Client: My target is a Providencia fimbrial protein: MGEVTAQTCQPQINGETDSIILLPTVRSSELNAVGSKTGLTPFTINLTNCTAPTDSDLNIKTVFLGHNVTAKGNLGNIADSNPATNVELQLLDSEAGTNPIVLSGPTSVSGLVLKQGQTSADYKFAVQYFSEEGSATAGKVKGIVEYTVSYL

My starting minibinder is: QLTLDDLTYKESDFSDYFSLKKEYEGNPDKIHIFFRFYIIDDNIEITEEDEKKLRKRVKELAKR

The predicted pose of the binder on its target:
């Protein structure tokens, strides 16, 4: 079988290379109940300058790697000073927040489609505050996820 | 009890962000996502102006 030419794109988040997503400021009372959630914040992955597929549409996986992932597969709060407690950041597989993404090492998520002949694509994820234990306390929140795209 | 000053981000809060940004320098196909903001006490009133100031501070630090 002949060689397969490498497929490449240049990814951005919300059209920018600096990838900081700012969730809304929320009150601790919104996260009092066990399993409560608030602050749903959509964000977009944009693929640009892609090699245009010539034969068919190309399904592209987004591969997330979370830092300080909790047992439920969420991003634990890693704020260094004055951290909020009993709160995690939960990634979701759609803008509407339909399904949580359960992080477990490198985690592949579908949704990006690069159409035949096109050099760009986008897809919307979301992130929200989540309180597994309830009784969240006030403070700073920080989470980190790395990502890449996979053409396999 | 937390104050607005306690919620203000410092450069030291971004050390890992700067490390990751430097690690991916020259590799535009790999980026990282940084999720930030605040949960506040029900007894603290944050005005629209306060929230704009807090958000502006985060964006300023991120461009360092």
């Amino acid at each position: 079988m002949g060689e397969v030419t490498a497929q490449t794109c240049q990814p951005q988040i919300n059209g920018e290379t600096d990838s900081i997503i700012l969730l809304p400021t929320v009150r601790s009372s919104e996260l009092n109940a066990v399993g409560s959630k608030t602050g749903l914040t959509p964000f977009t992955i944009n693929l640009t300058n892609c090699t245009a597929p010539t034969d068919s549409d190309l399904n592209i996986k987004t591969v997330f790697l979370g830092h300080n992932v909790t047992a439920k597969g969420n991003l634990g709060n890693i704020a260094d000073s004055n951290p909020a407690t009993n709160v995690e950041l939960q990634l979701l597989d759609s803008e509407a927040g339909t399904n949580p993404i359960v992080l477990s090492g490198p985690t592949s998520v579908s949704g990006l489609v690069l159409k035949q002949g096109q050099t760009s694509a986008d897809y919307k994820f979301a992130v929200q505050y989540f309180s597994e234990e309830g009784s969240a306390t006030a403070g700073k929140v920080k989470g980190i996820v790395e990502y890449t795209v996979s053409y396999l | 009890q937390l104050t607005l000053d306690d919620l203000t981000y410092k450069e030291s809060d971004f050390s890992d962000y700067f490390s990751l940004k430097k690690e991916y320098e020259g590799n535009p196909d790999k980026i990282h996502i940084f999720f930030r903001f605040y949960i506040i006490d029900d007894n603290i009133e944050i005005t629209e102006e306060d929230e704009k100031k807090l958000r502006k501070r985060v964006k300023e630090l991120a461009k360092r």

Where do they meet?

Consultant: Binder residues 31–39 form a strand between target segments 19–26 and 139–147, pairing backbones with both, while two binder helices lie alongside. Every structure and binding verdict here comes from computation, not experiment.

Client: Binder K10 has no lasting contact, and D41's backbone hydrogen-bonds to target R27. Should I expect K10L with D41I to change binding?

Consultant: Yes, predicted binding is far worse, with no reliable pose. Both loop positions may prefer polar residues, but contacts cannot show why.

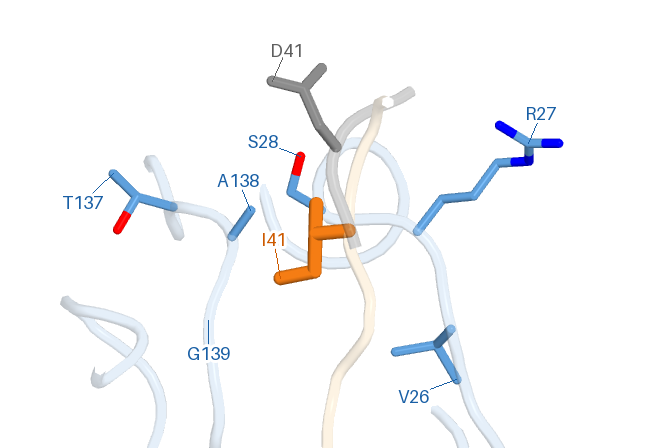
D41I near target R27 and S28, with old side chains gray, new ones orange and target residues blue. Only one of the repeated predictions is pictured each time, with dashes for its possible hydrogen bonds; only those that persist from model to model count as bonds in the text.

Client: D16 salt-bridges target K142 and touches I144; binder K21 grazes target D18. What is your estimate for D16E with K21N?

Consultant: Weaker, by this estimate. E16 keeps both contacts and N21 has none. Losing a positive charge near target D18 may contribute.

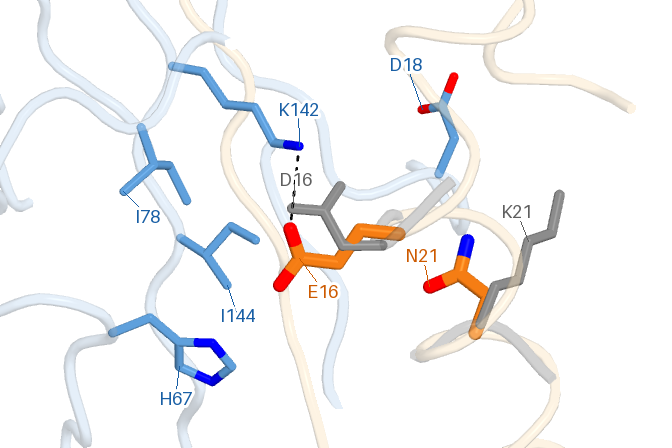
D16E and K21N with target D18, K142 and I144.

Client: L7 rests on target G139; binder K30 has no regular partner. Can L7V with K30I out-bind the parent sequence?

Consultant: No, it is predicted to fall short. V7 only brushes target K140, and I30 skims target E146 and Y147. Valine may lack leucine's reach.

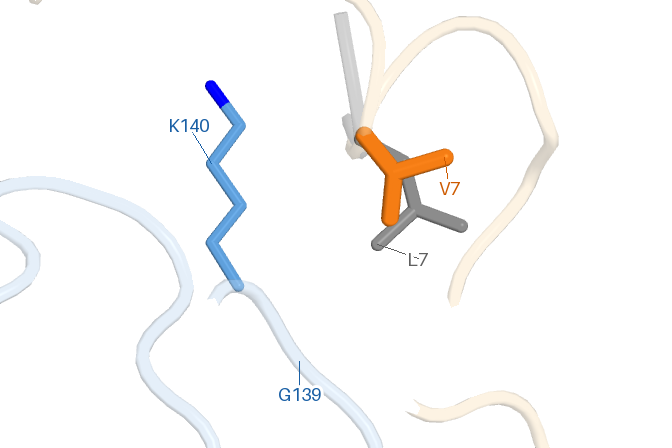
L7V beside target G139 and K140.

Client: E51 hydrogen-bonds to target T25, and binder K59 touches target L22. After E51R with K59L, does binding go down?

Consultant: No, the prediction stays level. R51 loses that bond and nears the like-charged target R27, while L59 keeps the L22 contact. These helix positions seem tolerant.

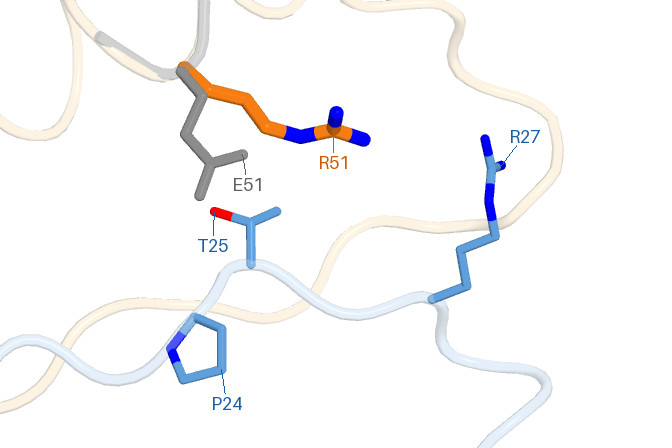
E51R near target T25 and R27.

Client: H32 touches target E146 and bonds through its backbone to S19; binder A62 touches target I20. Should H32Q with A62E leave binding intact?

Consultant: Intact, as modelled. Q32 adds hydrogen bonds to target D18, while E62 approaches the like-charged target E16. The effects may cancel.

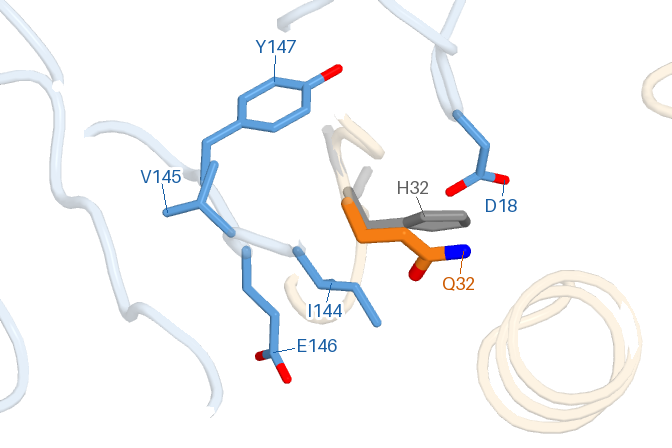
H32Q with target D18 and E146.

Client: F37 contacts target L23 and T25 and pairs with V141; binder D41 bonds to target R27. Does F37L with D41F strengthen, weaken or preserve binding?

Consultant: Weakens, by this estimate. L37 makes only glancing contacts and loses the backbone pairing; F41 trades its bond for target S28, T137 and A138. Either could unsettle the strand.

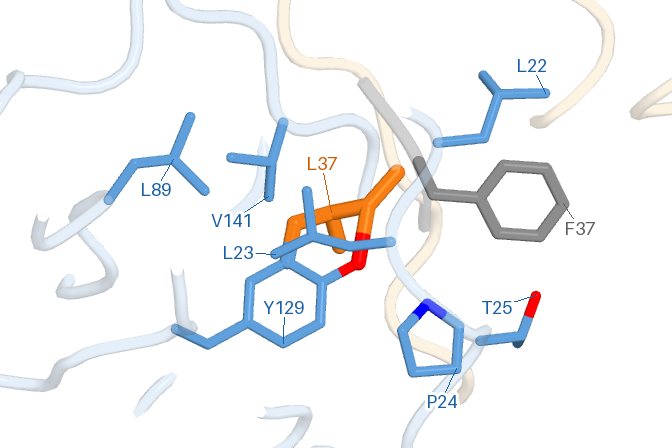
F37L among target L23, L89 and V141.

Client: L2 lies against target N82 and A138, and binder V58 against target I20 and L22. Can L2F with V58P beat the parent sequence?

Consultant: No, it computes as weaker. F2 adds target G139, but P58 loses target L22. Proline lacks a backbone NH and probably disturbs the second helix.

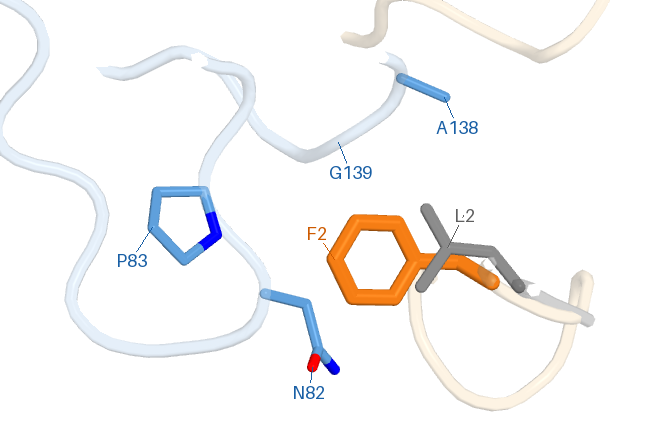
L2F near target N82, A138 and G139.

Client: P28 has no settled contact; binder I33 sits against target I13, V145 and Y147. Does P28N with I33F lower binding?

Consultant: Yes, predicted binding drops. N28 grazes target Q10 and P11. F33 shifts toward target I21 and F43 and stops pairing with V145's backbone, suggesting the ring fits awkwardly.

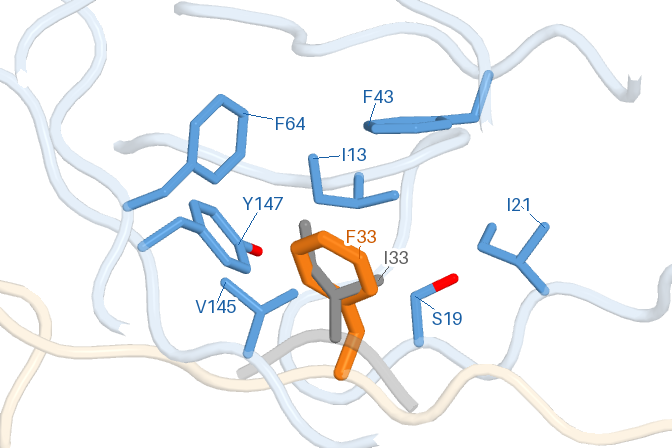
I33F among target I21, F43 and V145.

Client: Y9 touches target K140 and hydrogen-bonds to V141's backbone; binder D16 salt-bridges target K142. Should I expect Y9F with D16F to change binding?

Consultant: Yes, for the worse. F9 keeps only target K140, and F16 lies on target H67 and I144. Losing both polar links plausibly explains the prediction.

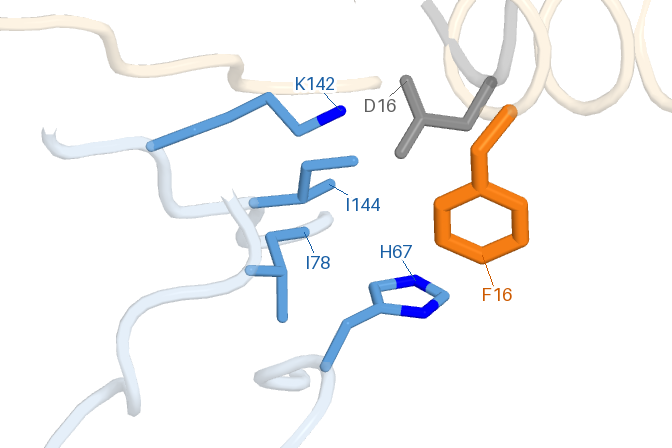
D16F with target H67, K142 and I144.

Client: D13 salt-bridges target K140, and binder L20 covers target H67 and I144. What is your estimate for D13N with L20P?

Consultant: Weaker, by this estimate. N13 loses contact, P20 moves to target I20, and binder residues 6–8 lose their hold. Lost charge or a proline-distorted helix could be responsible.

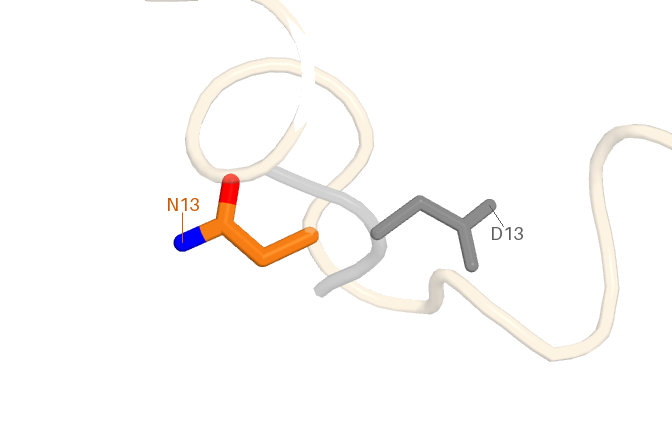
D13N, with the old binder overlaid on the new pose and no target residue close enough to draw.

Client: Y17 touches target I20. Binder F35 nestles among target I21, L23, F43, L75, L89, L91, V127 and V145. Can Y17L with F35Y out-bind the parent sequence?

Consultant: No, the model has it falling short. The pose shifts, L17 loses contact, and Y35 leaves the pocket for target S19 and I144. Burying a hydroxyl there is probably costly.

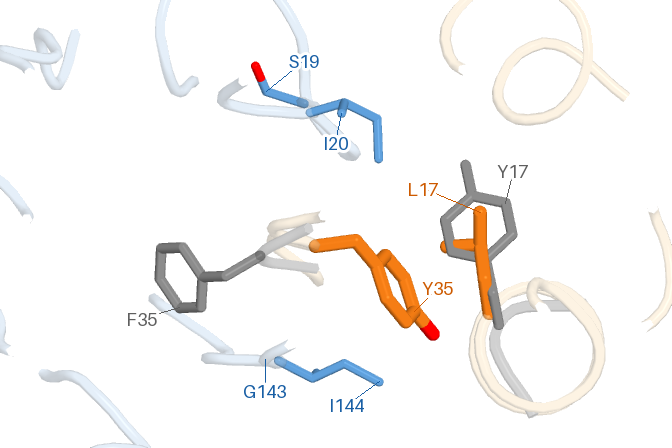
F35Y and Y17L near target S19, I20 and I144, with the old binder overlaid on the new pose.

Client: H32 meets target S19 and E146; binder F37 meets target L23, T25 and V141. After H32Y with F37A, does binding go down?

Consultant: No, predicted binding rises greatly, and this becomes the parent sequence. Y32 contacts target H67 and E146. A37 fits against target L23 and Y129 and, unlike leucine, keeps the V141 pairing. A small residue may seat the strand better, though this step cannot separate the edits.

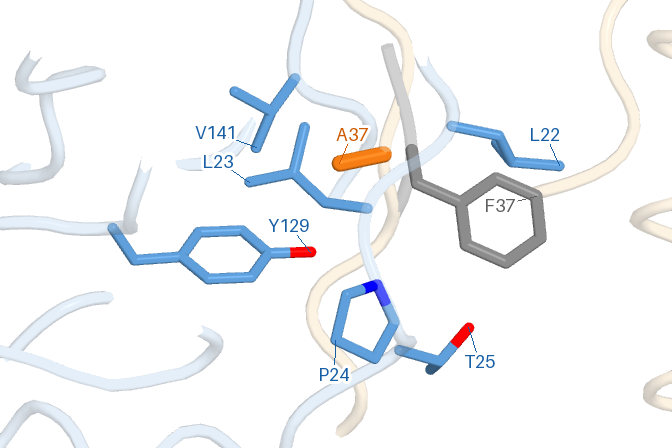
F37A among target L23, Y129 and V141.

Client: Y9 now touches target K140 and K142 and bonds to V141. Binder R36 pairs with target I21 and L23, beside the like-charged K142. Should Y9F with R36Q leave binding intact?

Consultant: No, expect it to weaken. Q36 keeps the pairing and removes the apparent repulsion, but F9 retains only target K140. Tyrosine's missing hydrogen bond is again a suspect.

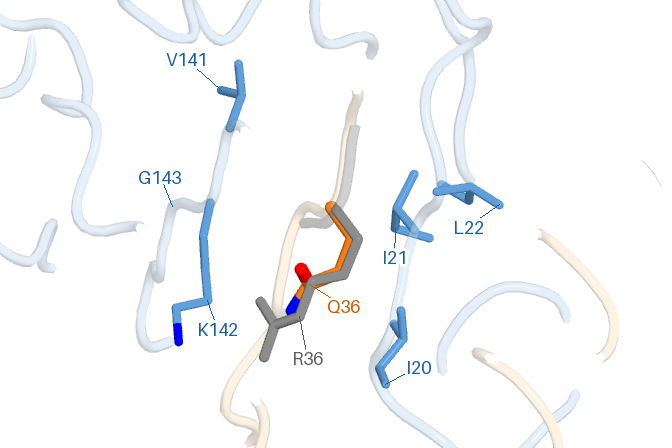
R36Q near target I20, I21 and K142.

Client: I31 contacts target P11 and Y147, and binder F35 fills the hydrophobic pocket. Does I31Q with F35R strengthen, weaken or preserve binding?

Consultant: Weakens it greatly, by this estimate, leaving no dependable pose. Both edits replace hydrophobic contacts, and arginine's charge probably suits that pocket especially badly.

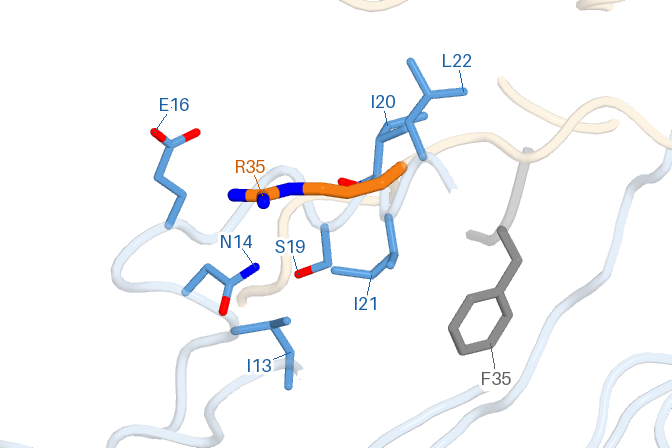
F35R, overlaid on the earlier design's pose, near target I13, S19 and I21.

Client: I39 touches target S28, A84, V87, Y129, A138 and V141; binder I46 has no consistent contact. Can I39V with I46F beat the parent sequence?

Consultant: Yes, it is predicted to, and both edits carry forward. V39 gives up target V87 and V141 but still pairs with G139, while F46 reaches target T25. That added packing or an easier fit at 39 may help.

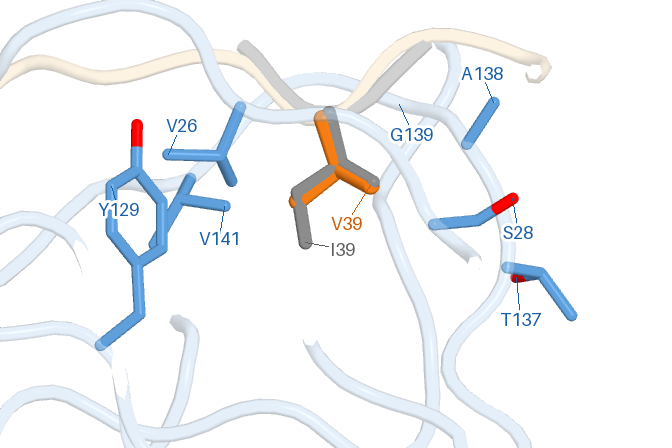
I39V among target S28, Y129 and A138.

Client: T8's backbone bonds to target K140, and binder Y9 holds target K140, V141 and K142. Does T8L with Y9W lower binding?

Consultant: No, the estimate holds level, so the parent sequence stays. L8 keeps the backbone bond. W9 loses tyrosine's hydrogen bond but spreads across target A79 and K140–K142, perhaps compensating as phenylalanine cannot.

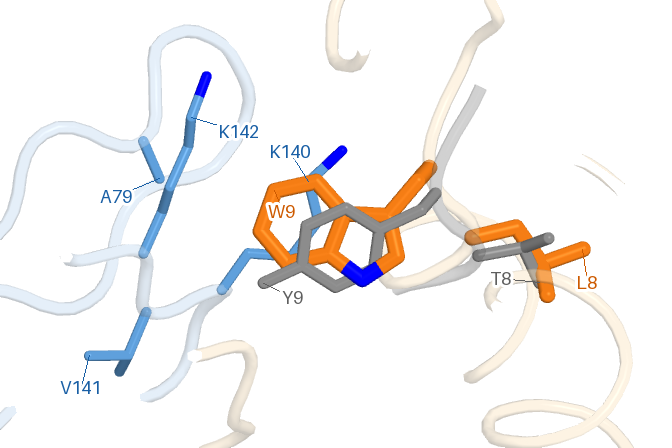
T8L and Y9W near target A79 and K140–K142.

Client: I33 contacts target I13, F43, V145 and Y147; binder R36 lies against target K142. Should I expect I33Y with R36E to change binding?

Consultant: Yes, a large predicted loss. Y33 gains target S19 and I45 but loses F43. E36 forms no salt bridge with target K142, and binder Y9 loses its hydrogen bond. Crowding at 33 or losing arginine may contribute.

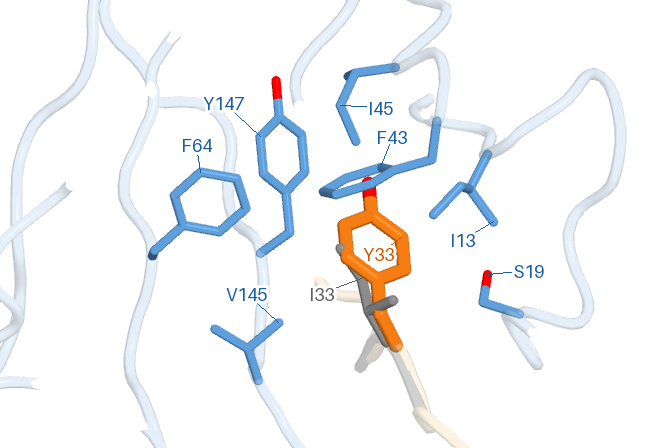
I33Y among target I13, I45 and Y147.

Client: Which design comes out best?

Consultant: The one carrying H32Y, F37A, I39V and I46F, predicted to bind far better than the start: QLTLDDLTYKESDFSDYFSLKKEYEGNPDKIYIFFRAYVIDDNIEFTEEDEKKLRKRVKELAKR

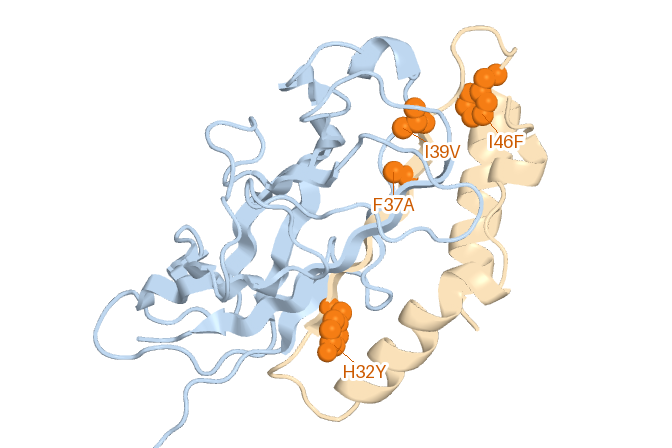
The final complex, target pale blue and binder pale orange, with changed side chains as orange spheres.

Client: What does this target want from a binder?

Consultant: The predictions favor a strand paired along both edges, with hydrophobic side chains facing inward: I31, I33, F35 in the pocket, and smaller A37 and V39. Around it they favor aromatic Y32 and F46, tyrosine or tryptophan at 9, and acidic D13 and D16 facing target K140 and K142. Binder positions 51, 59 and 62 appear flexible.

They disfavor polar or charged groups at 35, aromatic rings at 33, hydrophobic replacements for D41, prolines within the helices, and replacing R36 merely to remove a like charge. Since every step pairs two edits, each preference remains an inference.